The target is a GGDEF domain-containing protein from Klebsiella pneumoniae, possibly just one domain of it: LMTDESLRKAKKKKNTFCVLIIDLDNFKPINDNFGHSEGNEVLCNFADMLEDLSSSKSVVARLGGDEFGVLLPESTYKEAEEFLHKLRAGITSYNLNSQKKYNIDFSAGIIEYDEKIHTECSAIMQDADERMYEIKKGKR

The starting binder is a 113-residue nanobody: DVQLQASGGGSVQAGGSLRLSCVASQNIIINYTIGWYRQVPGSQRERVALILAPYEIYAGSVEGRFTISRDNAKNSIYLQMNNLKPEDSAVYYCRARLTRTYWGQGTQVTVSS

Computed backbone of the complex, before any changes:
């Protein structure tokens, strides 16, 4: 729904935008070894990191258990990569300083809007999911 | 157990400047995500600026006018606010976050036209 509005805006202004699909790696073992309360804290901390990096025009949404979506309006692929670099810096700092007995990590897919391919919002989200899957598969 | 003490608020004419300070009770600001938020009555608290080393992130409405900085030796963070506008009037809060979030008590900034 919000992606649909951004698509209409982008076409009118000839602006591009990006969608990120982000998944926490190995989240289930954190729940299993440290409990659901610890897992919820991880989810909240990760959401806070995403919101810290986001502008007022960005949309951060939890899509399911350990998956998050980020809409970056008026952004290029390179700017979406910069977002992920900052997120990586946040994760690195968290892991080094939290004194937790586990590390957190994530996998992400980036899709820059392409009017020739993304005729509907669902096509954008599917493309982002496919790229995240390939990255996550390479980490196995 | 981290305490944050904010200061430096006050009243100023539009176009003026103020410098906010926030002192942490412990030497934590090196490793935390630290920053400034503001809130006007009836609105939600909004991010003004934060440091996520090596990055500084600003709200669009203050970019170019406000500068966040820190002094690790003094466990302090600062917000230099230049070219202040009436829309900048708010209670300003400092925040430090790692696994938990800590807030200062806030300091009032009032910008008159």
């Amino acid at each position: 729904l919000m992606t649909d509005e951004s698509l209409r805006k982008a076409k009118k202004k000839k602006n591009t935008f990006c969608v990120l699909i982000i998944d926490l790696d190995n989240f289930k073992p954190i729940n299993d070894n440290f409990g659901h309360s610890e897992g919820n804290e991880v989810l909240c901390n990760f959401a806070d990191m995403l919101e810290d990096l986001s502008s007022s025009k960005s949309v951060v949404a939890r899509l399911g258990g350990d998956e998050f979506g980020v809409l970056l309006p008026e952004s290029t692929y390179k700017e979406a990569e910069e977002f992920l670099h900052k997120l990586r810096a946040g994760i690195t700092s968290y892991n080094l300083n939290s004194q937790k007995k586990y590390n957190i990590d994530f996998s992400a897919g980036i899709i820059e809007y392409d009017e020739k391919i993304h005729t509907e919002c669902s096509a954008i989200m599917q493309d982002a999911d496919e790229r995240m899957y390939e990255i996550k598969k390479g980490k196995r | 157990d981290v305490q944050l003490q904010a200061s430096g608020g006050g009243s100023v004419q539009a176009g003026g400047s103020l410098r906010l300070s926030c002192v942490a009770s412990q030497n934590i600001i090196i490793n935390y995500t630290i920053g400034w938020y503001r809130q006007v009555p009836g609105s939600q608290r909004e991010r003004v600026a934060l440091i996520l080393a090596p990055y500084e992130i600003y709200a669009g409405s203050v970019e170019g006018r406000f500068t966040i900085s820190r002094d690790n030796a003094k466990n302090s963070i600062y917000l230099q606010m230049n070219n202040l506008k009436p829309e900048d009037s708010a209670v300003y809060y400092c925040r430090a976050r790692l696994t938990r979030t800590y807030w200062g008590q806030g300091t009032q900034v009032t910008v008159s036209s």

The site is mostly helical. Numbering runs sequentially along each chain, without an antibody scheme. All structures and binding effects here are computed, and none has been measured.

Target Asp52 forms salt bridges with the binder's CDR3 Arg95 and Arg97, takes a hydrogen bond from framework Tyr37 and touches CDR2 Leu50. Framework Arg47 hydrogen-bonds to the backbone of target Asp52 and Ser54. In CDR2, Leu52 meets target Gly90, and Tyr55 meets target Lys86 and Ala89. CDR1 Asn31 and CDR3 Leu98 and Thr99 together cover target Tyr94, Asn97, Ser98 and Lys100. Each candidate is built from and compared with the reference, meaning the best design so far.

The first swap, L50T in CDR2, ranks far lower. Leu50 rests against target Asp52, while the threonine variant cannot be placed reliably. A shorter, more polar side chain may cover this spot poorly.

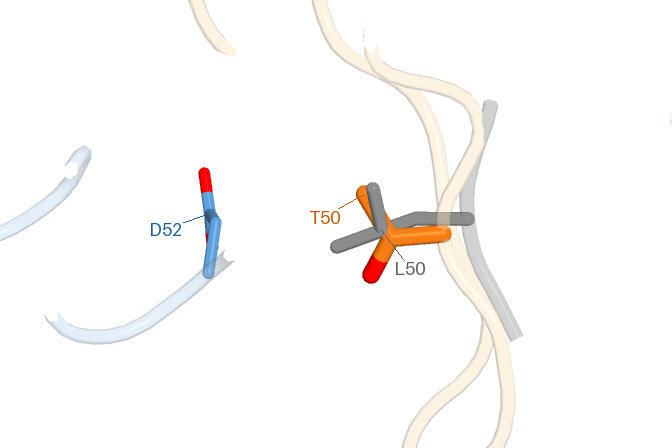
L50T beside target Asp52, with the old side chain gray, the new one orange and the target blue. These views use one predicted model apiece and draw its polar contacts as dashes; the discussion ignores those that don't recur across predictions.

T99L in CDR3 is predicted to impair binding severely. Threonine lies against target Tyr94, Ser98 and Lys100, and with leucine no dependable pose emerges. The added bulk may be hard to accommodate in this version of the binder.

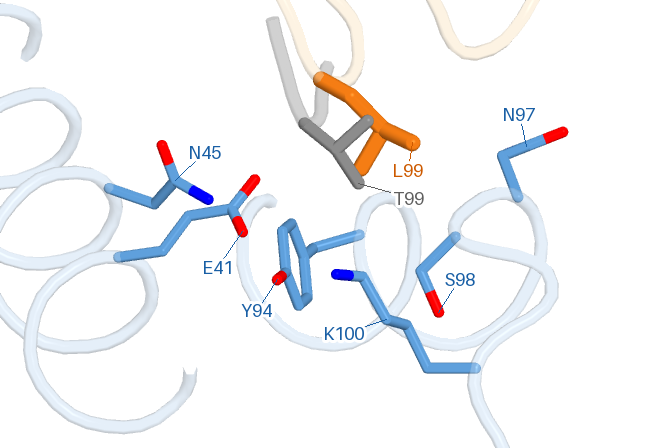
T99L among target Tyr94, Asn97, Ser98 and Lys100.

With T99E, predicted affinity is lower. Glutamate keeps the contact with target Ser98 but loses Tyr94 and Lys100. Although the charges are complementary, no salt bridge to the lysine appears.

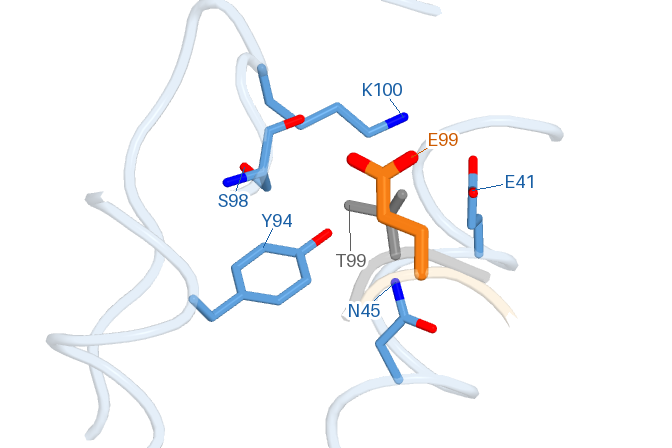
T99E with target Tyr94, Ser98 and Lys100.

Pairing Y55L in CDR2 with T99S comes out far behind in the prediction. The swaps remove the ring beside target Lys86 and Ala89 and a methyl group from the residue beside target Tyr94. The resulting pose is uncertain, and neither swap can be blamed alone.

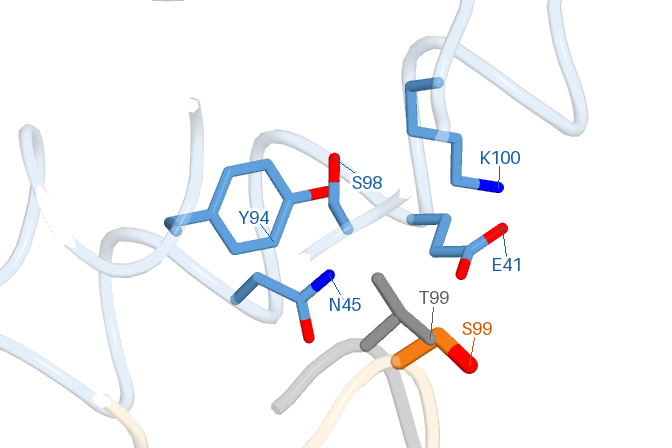
T99S laid onto the earlier design's pose, near target Tyr94, Ser98 and Lys100.

L98M in CDR3 is predicted to be strongly deleterious. Leucine sits against target Tyr94, Asn97 and Ser98, whereas methionine yields no trustworthy complex. Both are hydrophobic, so leucine's branched shape probably matters.

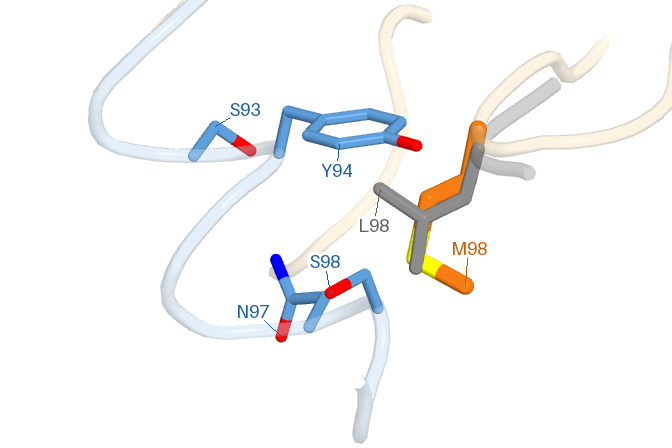
L98M with target Ser93, Tyr94, Asn97 and Ser98.

The candidate carrying Y55A and R97T ranks much lower, and its placement is unresolved. Alanine removes the ring beside target Lys86 and Ala89. Threonine replaces an arginine that touches target Asp48 and pairs with Asp52. Losing a positive charge at this acidic patch could be costly, but the two effects are not separated.

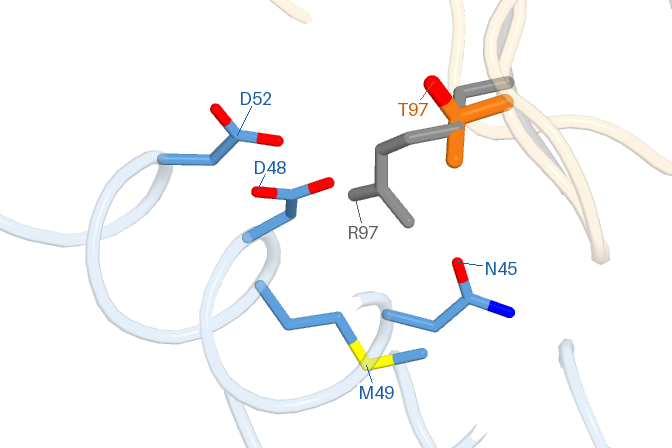
R97T with target Asn45, Asp48, Met49 and Asp52.

L52F with I57L, both in CDR2, is predicted to improve binding. Phe52 keeps the contact with target Gly90 and also reaches target Asp52 and Leu53. Leu57 settles against target Leu53, which isoleucine only grazed, while binder Tyr55 loses target Ala89. Fuller hydrophobic coverage of Leu53 plausibly explains the gain, and both swaps enter the reference.

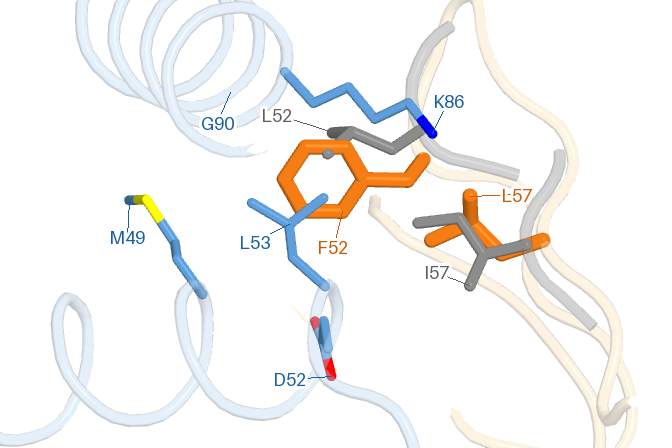
L52F and I57L with target Met49, Asp52, Leu53 and Gly90.

T99V is predicted to be neutral. In the new reference, the Thr99 backbone hydrogen-bonds to target Asn45. Valine loses that bond but keeps target Tyr94, Ser98 and Lys100, suggesting that threonine's shape counts for more than its hydroxyl. The reference keeps Thr99.

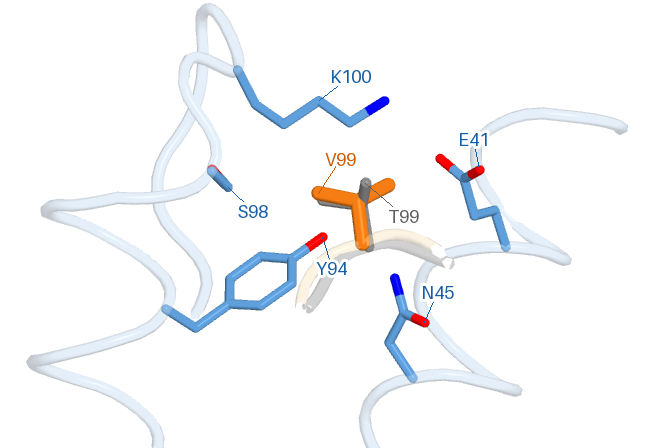
T99V with target Asn45, Tyr94, Ser98 and Lys100.

Combining F52L with T99V makes predicted affinity much lower. Leu52 still touches target Leu53 and Gly90 but no longer Asp52. Val99 lacks the contacts with target Asn45 and Lys100, and binder Leu98 loses target Ser98. Since T99V alone is neutral, the loss of the phenylalanine ring is the likely cause.

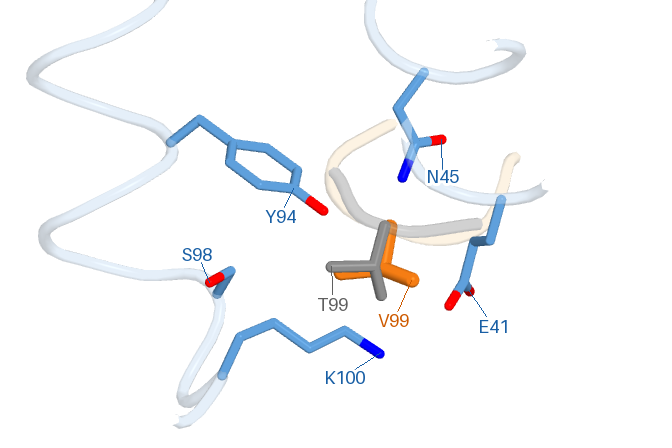
T99V from the double swap, with target Asn45, Tyr94, Ser98 and Lys100.

I29S in CDR1 falls far behind in the prediction. Ile29 has no persistent contact with the target, yet the serine variant cannot be positioned with confidence. The contacts do not explain this, though isoleucine may support the loop's own structure.

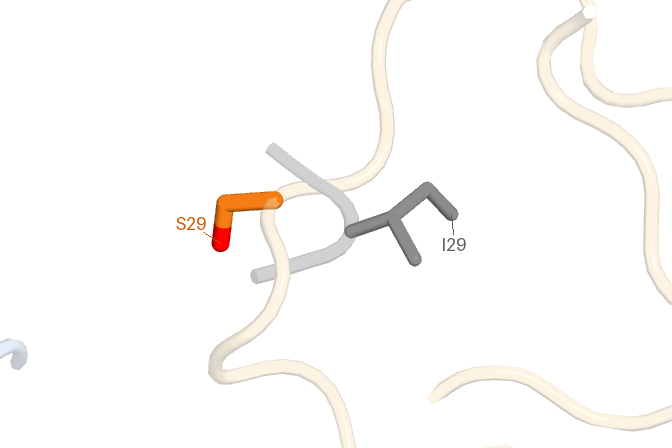
I29S, with no target residue close enough to draw.

Together, F52P and T99M are predicted to impair binding greatly, and no reliable pose results. Proline removes the ring spanning target Asp52, Leu53 and Gly90 and constrains the backbone. Methionine puts a longer chain beside target Tyr94. Either could contribute.

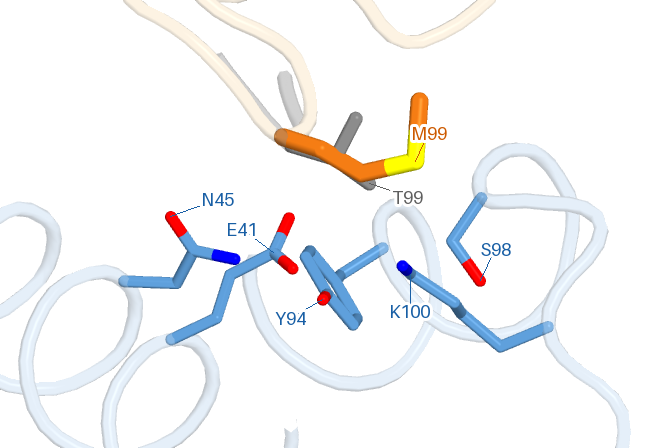
T99M laid onto the earlier design's pose, near target Tyr94, Ser98 and Lys100.

N31I plus Y55E ranks far lower, leaving the binding geometry in doubt. The first swap replaces a polar neighbour of target Asn97 with a hydrophobic one. The second trades the ring against target Lys86 for a carboxylate. Charge pairing might look attractive there, but this candidate cannot show what either swap does alone.

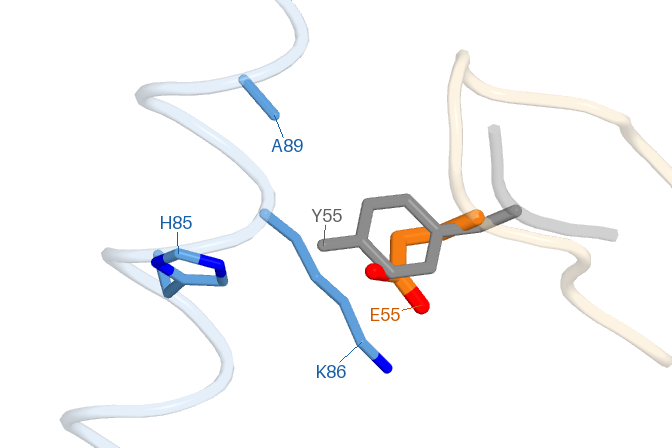
Y55E with target His85, Lys86 and Ala89.

For T99N, predicted affinity is far lower. Threonine's contacts give way to glancing ones with target Glu41, Asn45 and Tyr94, and binder Tyr37 loses its hydrogen bond to target Asp52. A polar amide seems a poor match for the surface around Tyr94.

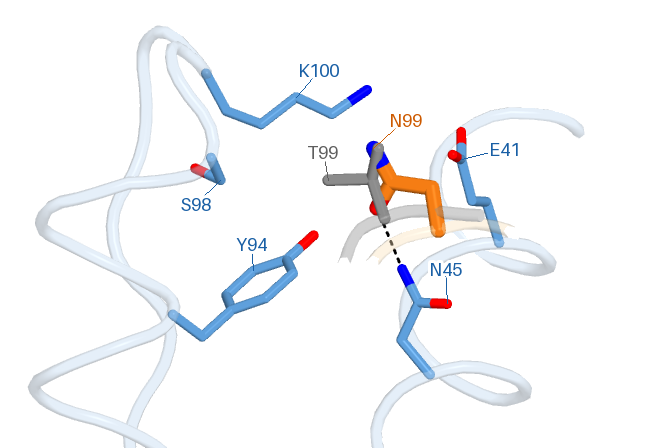
T99N with target Glu41, Asn45 and Tyr94.

T33A in CDR1 with F52L is predicted to be highly deleterious. Binder position 33 only skims target Asp52 before and after. Leu52 again fails to reach that aspartate, and binder Leu98 again loses target Ser98. The repeated pattern supports a role for Phe52, although T33A may add a cost of its own.

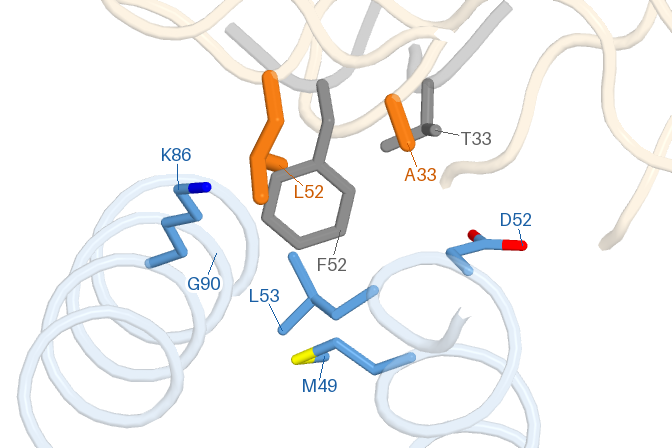
F52L and T33A with target Met49, Asp52, Leu53 and Gly90.

L50Q comes out a long way behind in the prediction. Leucine's contact with target Asp52 gives way to an uncertain pose. Both a short and a longer polar residue have now fared badly here, which suggests a need for nonpolar bulk even beside a charged group.

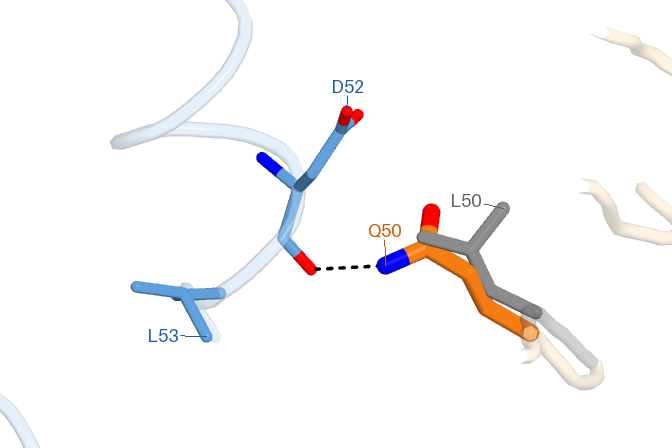
L50Q with target Asp52 and Leu53.

P54G in CDR2 comes out ahead in the prediction. Proline only brushes target Ala89, and glycine makes no lasting contact. The gains appear next door, where binder Ala53 now meets target Ala89 and Phe52 reaches target Met49. A freer backbone may let the loop settle closer. Gly54 joins the reference.

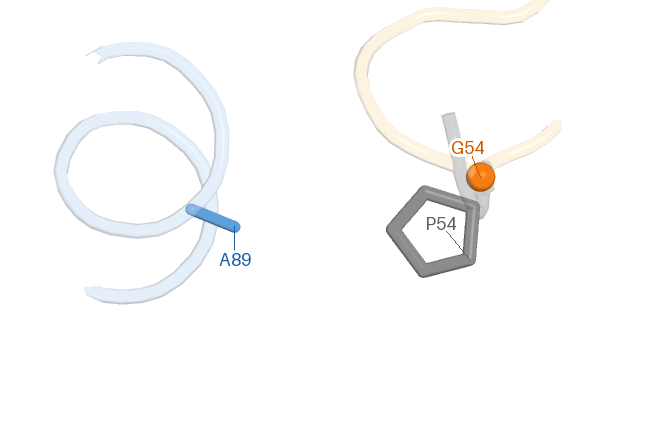
P54G near target Ala89.

Y55F with T99L ranks about level, so the reference stands. Tyr55 now hydrogen-bonds to target His85, and phenylalanine gives up that bond while touching both His85 and Lys86. Leu99 keeps target Tyr94 and exchanges Ser98 for Lys100. T99L ranked far lower in the starting design, so its effect apparently depends on the surrounding sequence.

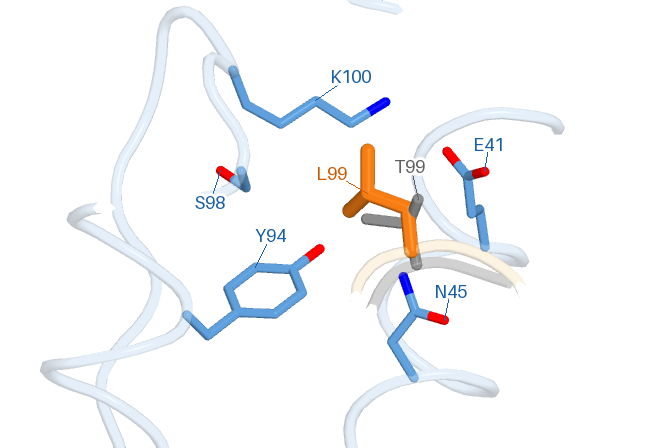
T99L with target Tyr94, Ser98 and Lys100.

The best design overall carries L52F, P54G and I57L, ranks far higher than the start and has a confidently predicted interface: DVQLQASGGGSVQAGGSLRLSCVASQNIIINYTIGWYRQVPGSQRERVALIFAGYELYAGSVEGRFTISRDNAKNSIYLQMNNLKPEDSAVYYCRARLTRTYWGQGTQVTVSS

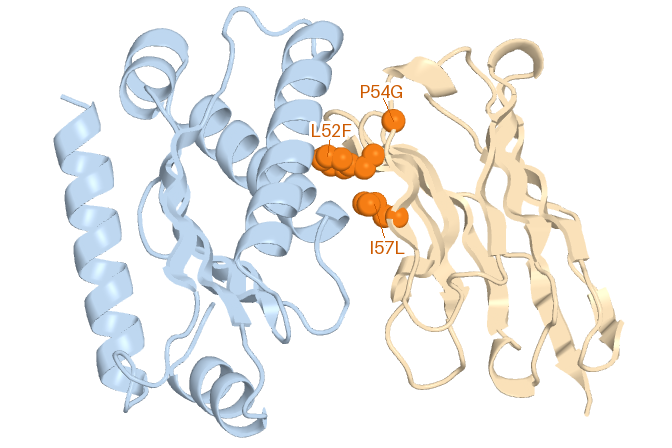
The final complex, with the target pale blue, the binder pale orange and side chains that differ from the start as orange spheres.

Against this target, the predictions favor a binder that surrounds target Asp52. In the best design, Arg95 supplies the salt bridge, Arg47 bonds to the target backbone, Leu50 gives nonpolar cover and Arg97 lies against nearby target Asp48. In CDR2 they favor aromatic Phe52 with Leu57 over target Leu53, a flexible Gly54 that appears to help its neighbours make contact, and probably an aromatic ring at 55 beside target His85 and Lys86.

Around target Tyr94, the predictions favor leucine at binder position 98 and compact threonine or valine at 99, where leucine is tolerated only in some contexts. They argue against polar residues at 50, reverting Phe52 to leucine, methionine at 98, glutamate or asparagine at 99, and serine at 29, even though Ile29 makes no steady contact with the target.